A binder for this DUF2846 domain-containing protein has to cover a surface of mixed chemistry. The site is a set of β-strands and adjoining loops, where methionine, leucine and isoleucine side chains lie close to charged groups. Covering the nonpolar groups is generally favorable, but any polar group that loses its water needs a new partner.

Target sequence: MKNTVYRITGFLGLALLATIQDARAQEPVLASIPFQFTAGQMTLPAGEYKVQRMNDDSSALLVRSTDGNEATIVMTFAASVNAPQTQTKLIFHRYGNHYFLAQVWTAGSTRGRALTKSAKEKEQALGARNEKPDRVTIVARLIPPKP

Starting binder, a 68-residue miniprotein: SEKQDNEMLDAMVQQKSDIESGKEKPIKKLKMSKEQYDGMKSSFIKNGQYDKAYKLIDAHDKLNSGLQ

Backbone model:
Amino acid sequence: MKNTVYRITGFLGLALLATIQDARAQEPVLASIPFQFTAGQMTLPAGEYKVQRMNDDSSALLVRSTDGNEATIVMTFAASVNAPQTQTKLIFHRYGNHYFLAQVWTAGSTRGRALTKSAKEKEQALGARNEKPDRVTIVARLIPPKP
Amino acid sequence: SEKQDNEMLDAMVQQKSDIESGKEKPIKKLKMSKEQYDGMKSSFIKNGQYDKAYKLIDAHDKLNSGLQ
């Protein structure tokens, strides 16, 4: 009887399901944005920003500098992908030196928020002869909820 | 659209409330284009939604006064 070679050795499967640290669409996303950018209709300087949905059902996204000097609220719509995002990130459309906030994603989610092109962005696109903008990614992090 | 205007108003009112209650730090100014503000106000008035027009004016004033 020689059945001892039948071993399953695949238990390195770490159930390190990264417990998402209270990071949800309602939790602020913290990003250091190293360029001036447009969010909705308003232009904001380079800086550190908190980006947060106002509630689970709201299309409104608060974009607010951590120093309190800059804030705007932008309207967004749902975006989705087939697989969960591996990173929390902001995606910008770039036309030359002009950056436009386009999407916000959180790690572990298949859902994110997208902005429609503003009149300012449409003007930039026309000046670029409707060529596709560069897509610039800023990796961000979730801010844990207060204990 | 009317739905978008209502959601923007609700967000402005919530931000005002969070600052007044101390849940959020004060902001110097909420940046909002004149075209958007005037358009929302006119739309609320044309639709007979005077309570929403008052709320919009109040929230806009408070969020641009540096809330004490």
């Amino acid at each position: 009887m020689k059945n001892t070679v039948y071993r399953i050795t695949g238990f390195l499967g770490l159930a390190l399901l990264a417990t998402i640290q209270d990071a949800r669409a309602q939790e602020p996303v913290l990003a250091s944005i190293p360029f001036q950018f447009t969010a909705g209709q308003m232009t904001l300087p380079a800086g550190e920003y908190k980006v947060q949905r106002m509630n689970d059902d709201s299309s409104a996204l608060l974009v607010r500098s951590t120093d309190g000097n800059e804030a705007t609220i932008v309207m967004t719509f749902a975006a989705s992908v087939n697989a969960p995002q591996t990173q929390t990130k902001l995606i910008f459309h770039r036309y030359g030196n002009h950056y436009f906030l386009a999407q916000v994603w959180t790690a572990g989610s298949t859902r994110g928020r997208a902005l429609t092109k503003s009149a300012k962005e449409k003007e930039q696109a026309l000046g670029a002869r409707n060529e596709k903008p560069d897509r610039v990614t800023i990796v961000a992090r979730l801010i844990p909820p207060k204990p | 659209s009317e739905k978008q205007d209502n959601e923007m108003l609700d967000a402005m009112v919530q931000q005002k409330s969070d600052i007044e209650s101390g849940k959020e730090k004060p902001i110097k100014k909420l940046k909002m284009s004149k075209e958007q503000y005037d358009g929302m106000k006119s739309s609320f008035i044309k639709n007979g939604q005077y309570d929403k027009a008052y709320k919009l004016i109040d929230a806009h004033d408070k969020l641009n006064s540096g809330l004490q």

All structures and effects on binding described here come from a model's predictions of the interface, not from experiment. The binder meets the target through its first helix, a loop and a short strand. Each design mutates the parent, meaning the best binder so far, and residues belong to the binder unless marked as the target's.

## Design 1: E7→H + A11→I

In the first helix, E7 hydrogen-bonds to target S59 and rests on target M75, while A11 lies against target M54 and I73. The double mutant scores far below the parent and is dropped. The model cannot place it reliably, so neither mutation can be singled out.

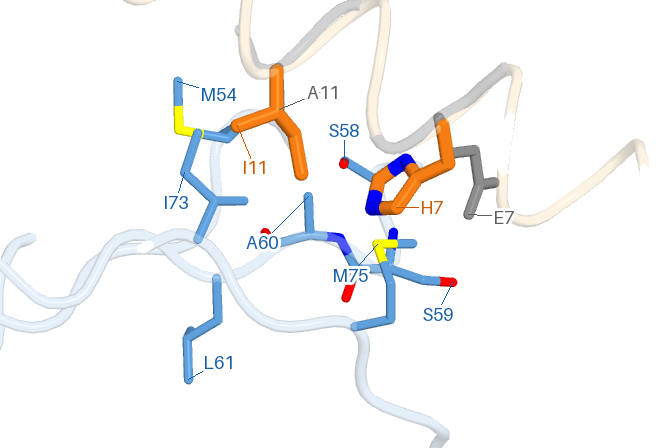
E7→H + A11→I overlaid on the parent's pose, with old side chains gray, new ones orange and target residues, including M54, S59, I73 and M75, blue. These views use one predicted model apiece and draw its polar contacts as dashes; the discussion ignores those that don't recur across predictions.

## Design 2: M8→Y + Q14→M

On the same helix, M8 touches target I73 and M75, and Q14 touches target M54. By the model, this design is far less likely to bind, and it is discarded. No dependable bound structure emerges. A rigid tyrosine may fit poorly where flexible methionine sat, but its effect is not isolated.

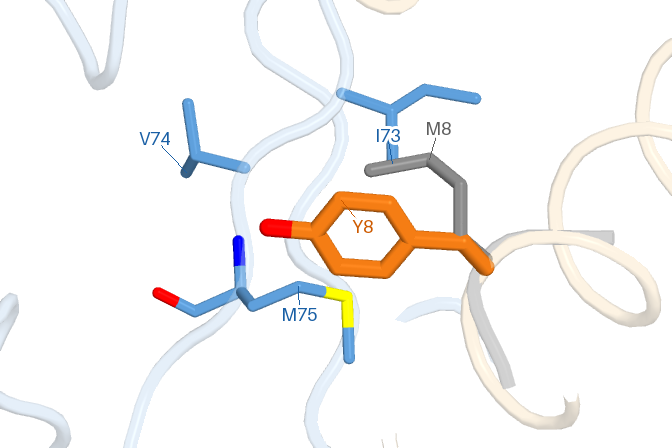
M8→Y overlaid on the parent's pose beside target I73, V74 and M75.

## Design 3: Q4→M + L30→F

Helix residue Q4 only grazes target M75, and strand residue L30 lies across target A71, T72 and I73. The design scores above the parent and replaces it.

M4 now packs against target M75, and F30 covers the same residues as the leucine. Backbone hydrogen bonds appear between K29 and target N69 and A71, and E7 gains a bond to the backbone of target S59. Better seating of the strand may explain the gain, though the credit cannot be divided between the mutations.

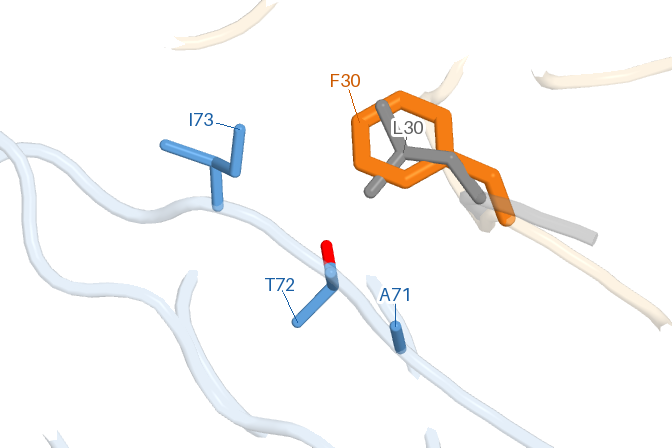
L30→F beside target A71, T72 and I73.

## Design 4: E7→L + E24→R

E7 hydrogen-bonds to the side chain and backbone of target S59, and loop residue E24 forms salt bridges with target K50 and R64. A much weaker binder is expected, so the parent stays. L7 touches only target M75, and R24 only target L62. Both sets of polar contacts are gone, and placing arginine near two positive side chains probably adds repulsion.

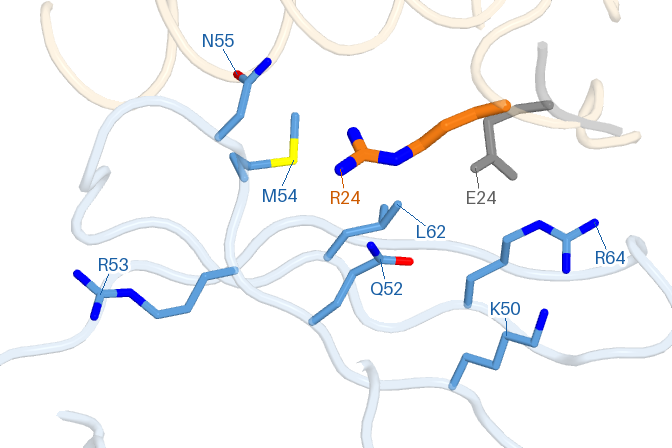
E24→R with nearby target residues, including K50, L62 and R64.

## Design 5: P26→Y

P26, in the loop, makes marginal contact with target G68. Its replacement scores far below the parent and is rejected. With no reliable placement, contacts cannot explain the loss. Proline restricts the backbone, so it may help by shaping the loop that leads into the strand.

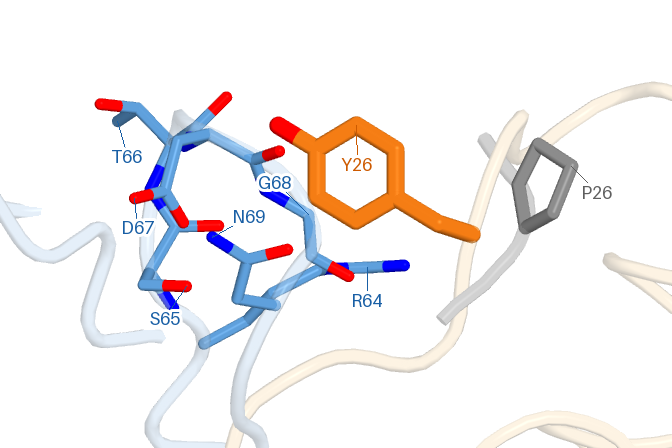
P26→Y overlaid on the parent's pose near target residues R64 through N69.

## Design 6: K31→L

The side chain of strand residue K31 touches target M42, hydrogen-bonds to the backbone of target T43 and pairs with target E70. The model finds the mutant more likely to bind, and it becomes the parent.

L31 packs against target M42, L44 and E70, and its backbone keeps the bonds to target A71 and T72. Covering this nonpolar patch appears to be worth more than the lysine's polar contacts, as is plausible where a salt bridge competes with water.

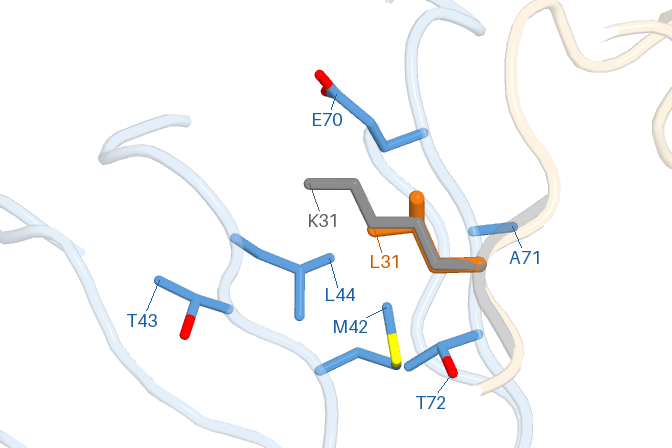
K31→L among target M42, T43, L44 and E70.

## Design 7: M4→F + A11→I

In the helix, M4 rests on target M75, and A11 on target M54 and I73. This pair scores below the parent and is not kept.

F4 adds contacts with target A60 and V74, and I11 with target A60 and L62. K3 and E7 also gain contacts, but M8 loses target M75 and F30 loses target T72. The added bulk may shift the binder out of its better fit. Both designs containing I11 fare poorly, which casts suspicion on it without isolating it.

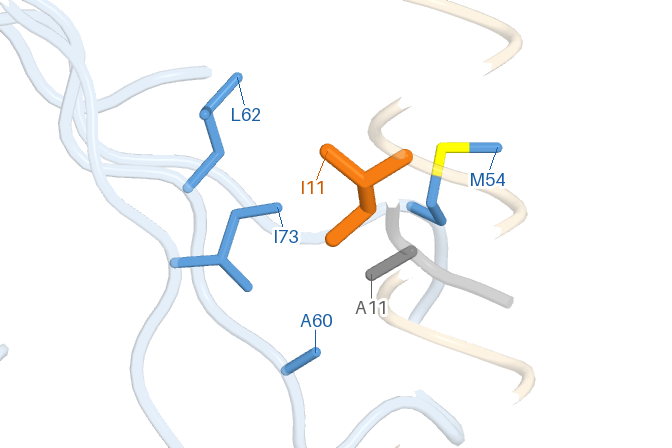
A11→I beside target M54, A60, L62 and I73.

## Design 8: Q15→F

Q15 holds a polar helix side chain against target L62. With phenylalanine there, the design is expected to be a stronger binder and is carried forward. F15 retains target L62 and also reaches target A71 and I73. All are nonpolar, so an aromatic ring probably suits them better than an amide that needs hydrogen-bond partners.

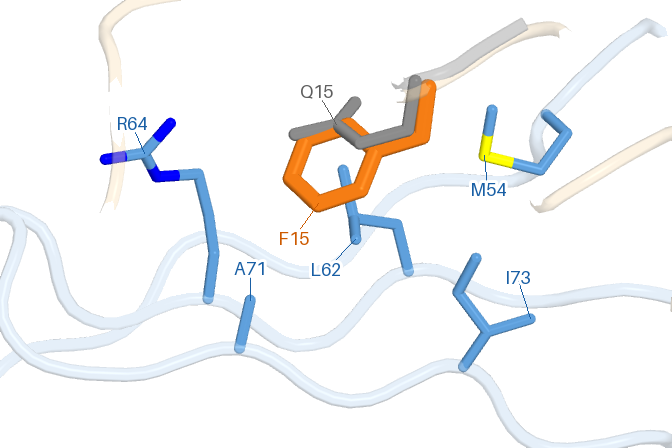
Q15→F with target L62, A71, I73 and their neighbors.

## Design 9: M4→K + I27→V

M4 contacts target M75, and loop residue I27 contacts target A71. The design scores about level with the parent, which is retained. K4 scarcely reaches target M75, V27 touches target E70 and A71, and E7 loses its bond to the backbone of target S59. Unless the effects cancel, close packing at position 4 seems dispensable.

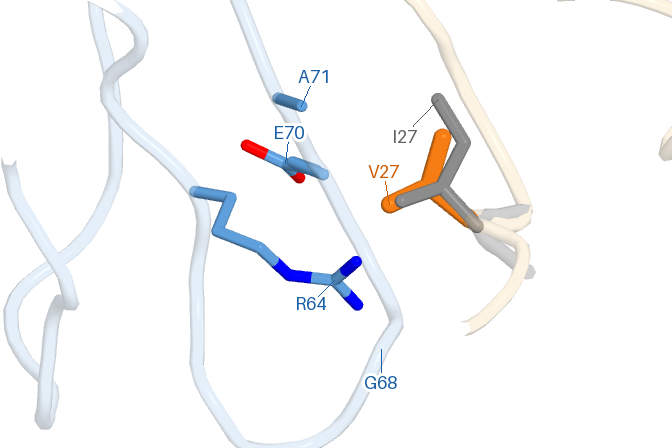
I27→V near target R64, G68, E70 and A71.

## Design 10: F30→V

In the parent, F30 lies on target T72 and I73. Valine makes binding far less likely by the model, and phenylalanine stays.

V30 only brushes target M42 and A71. Backbone bonds from K28 to target G68 and from K29 to target A71 disappear, while other contacts form, including a salt bridge from K29 to target E70. Valine seems too short to hold the strand in place, whereas leucine and phenylalanine both reach target I73.

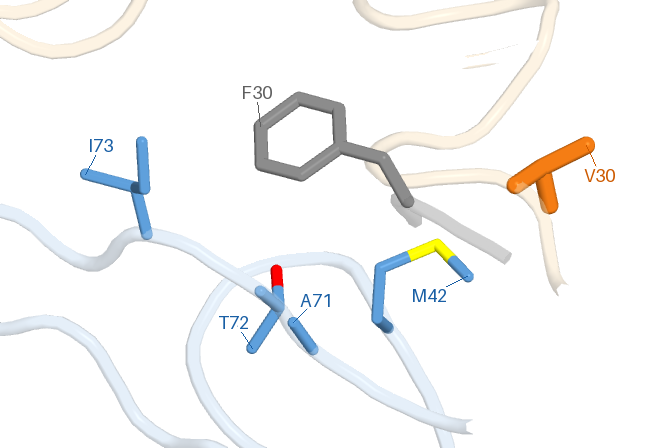
F30→V near target M42, A71, T72 and I73.

## Design 11: K25→D + K28→L

These loop lysines hydrogen-bond through their backbones, K25 to target R64 and K28 to target G68, and K28 also touches target N69. The design scores far below the parent and is set aside. Its bound position is uncertain, leaving the cause unclear. Either mutation could alter the loop's shape, and together they make it less positive.

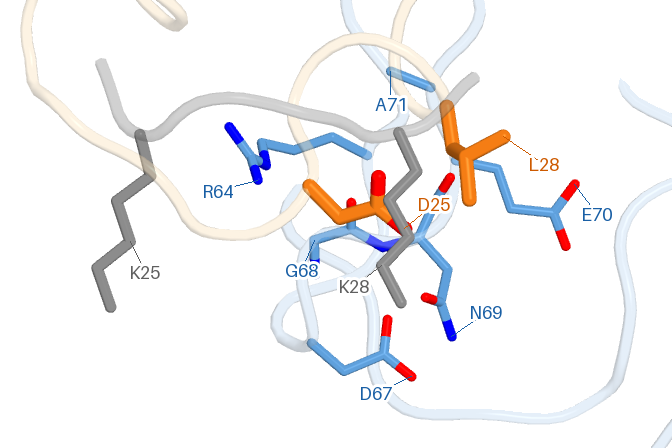
K25→D + K28→L overlaid on the parent's pose near target R64, D67, G68 and N69.

## Design 12: M4→I

M4 lies against target M75 near the start of the helix. Predicted binding is essentially unchanged, and the parent stands. I4 makes the same contact, again suggesting a tolerant position.

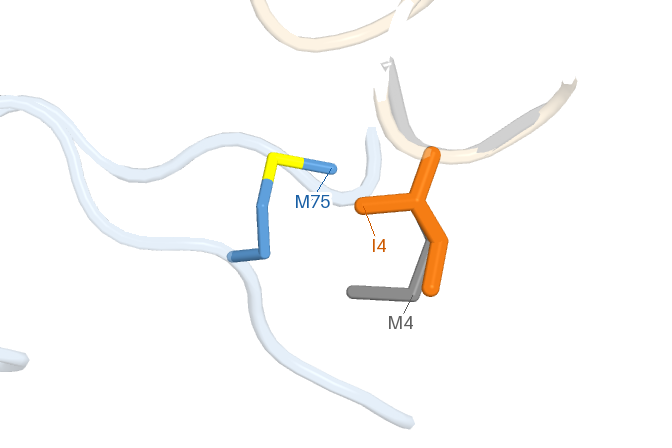
M4→I beside target M75.

## Design 13: Q14→L + K29→Q

Q14 touches target M54, and the backbone of strand residue K29 pairs with target N69 and A71. The model rates this design about as likely to bind as the parent, so it is not adopted. All these contacts persist, as is reasonable at position 29, where the bonds involve no side-chain atoms.

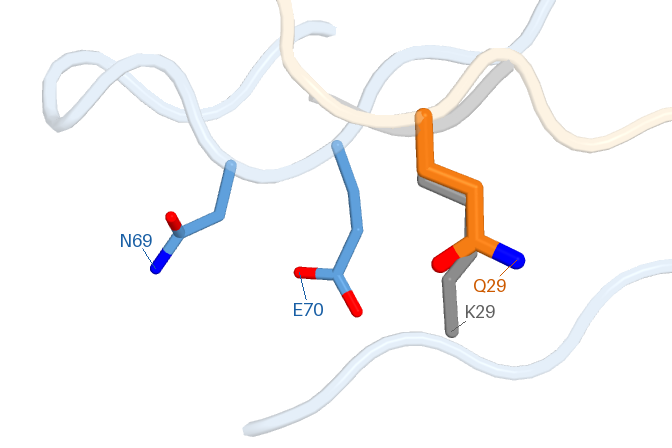
K29→Q beside target N69 and E70.

## Design 14: L67→I

L67, in the binder's tail, has no lasting contact with the target. The score hardly moves, and the parent is kept. I67 makes no steady contact either, the likely reason that the exchange is neutral.

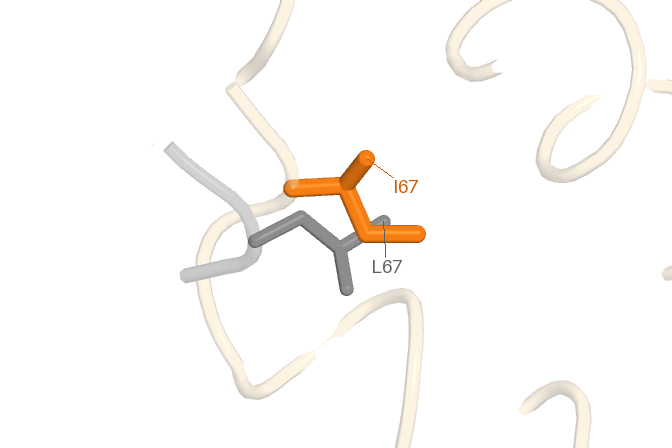
L67→I, with no target residue near enough to show.

## Design 15: Q14→R

Helix residue Q14 rests on target M54. The mutant is expected to bind about as well as the parent and does not displace it. R14 keeps that contact and adds hydrogen bonds to target N55 and the backbone of target M54. These may merely repay the cost of dehydrating and ordering a long side chain.

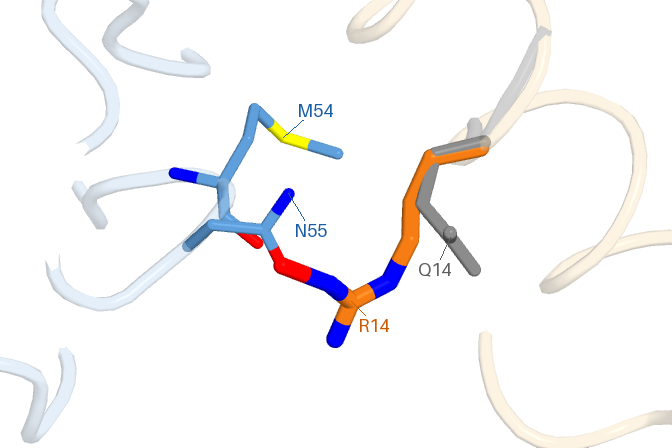
Q14→R beside target M54 and N55.

## Design 16: E35→L

E35, in the second helix, just skims target Q41. The design scores on a par with the parent, which remains. L35 has no consistent target contact, so this position appears to lie outside the working interface.

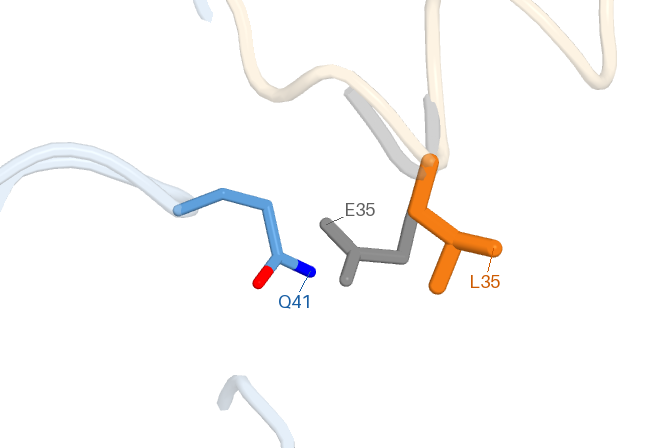
E35→L near target Q41.

## Design 17: E7→Q

E7 bonds to the side chain and backbone of target S59 and leans on target M75. Removing its charge leaves modelled binding about the same, and the parent is unchanged. Q7 loses the backbone bond but keeps the other contacts, suggesting that a neutral hydrogen-bonding group is sufficient.

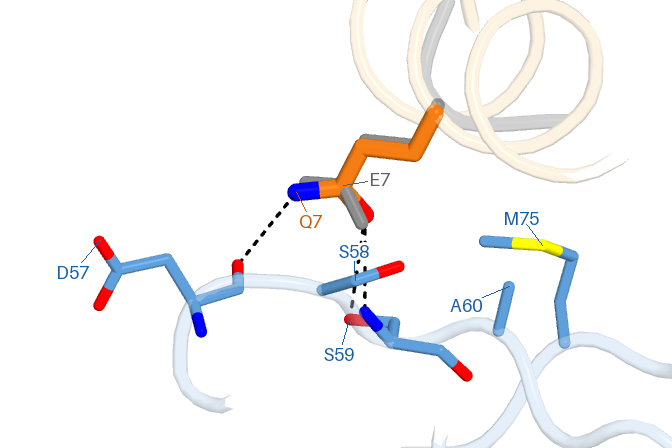
E7→Q near target residues D57 through A60 and M75.

## Design 18: S33→N

S33, just beyond the strand, touches and hydrogen-bonds to target Q41. The mutant scores much like the parent and is not taken forward. N33 keeps the contact without the hydrogen bond, which therefore seems to contribute little.

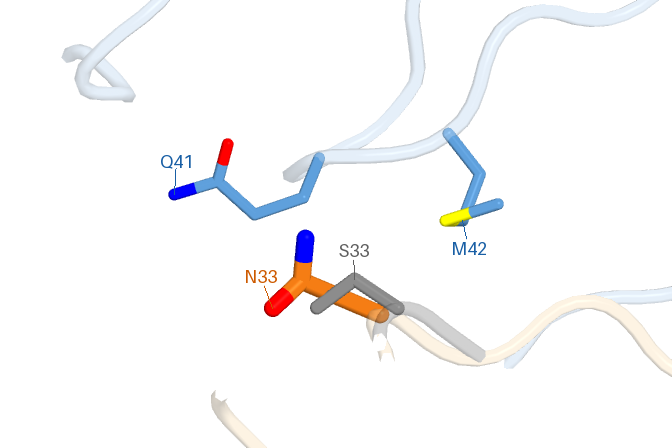
S33→N beside target Q41 and M42.

## What the target asks of a binder

The best binder is design 8, carrying Q4→M + Q15→F + L30→F + K31→L. It scores far above the starting design, and its interface is predicted with confidence.

Final sequence: SEKMDNEMLDAMVQFKSDIESGKEKPIKKFLMSKEQYDGMKSSFIKNGQYDKAYKLIDAHDKLNSGLQ

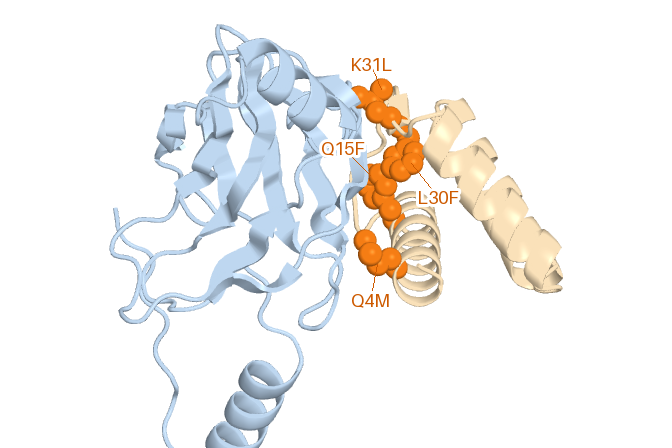
The final complex, with the target pale blue, the binder pale orange and side chains that differ from the start as orange spheres.

The predictions favor a short strand whose backbone pairs with target N69 and A71, supported by sizeable nonpolar side chains. Position 15 prefers phenylalanine to glutamine against target L62, A71 and I73, and position 31 prefers leucine to lysine against target M42 and L44. Position 30 needs enough reach to cover target T72 and I73, which phenylalanine has and valine lacks.

They also favor preserving the loop, most directly P26. Evidence from paired mutations, which is less certain, supports keeping K25 and K28, an acidic residue at 24 facing target K50 and R64, methionine at 8, a small residue at 11 and a hydrogen-bond partner for target S59 at 7, where glutamate and glutamine both serve.

Positions 4, 14, 27, 29, 33, 35 and 67 each accept some substitution with little predicted effect. The changes to avoid are shrinking position 30, replacing the loop proline and, probably, reversing the charge at 24 or crowding the helix face at 8 and 11. Extra contacts alone do not ensure better predicted binding: the clearest gains come from matching nonpolar surfaces while the backbone pairing stays intact.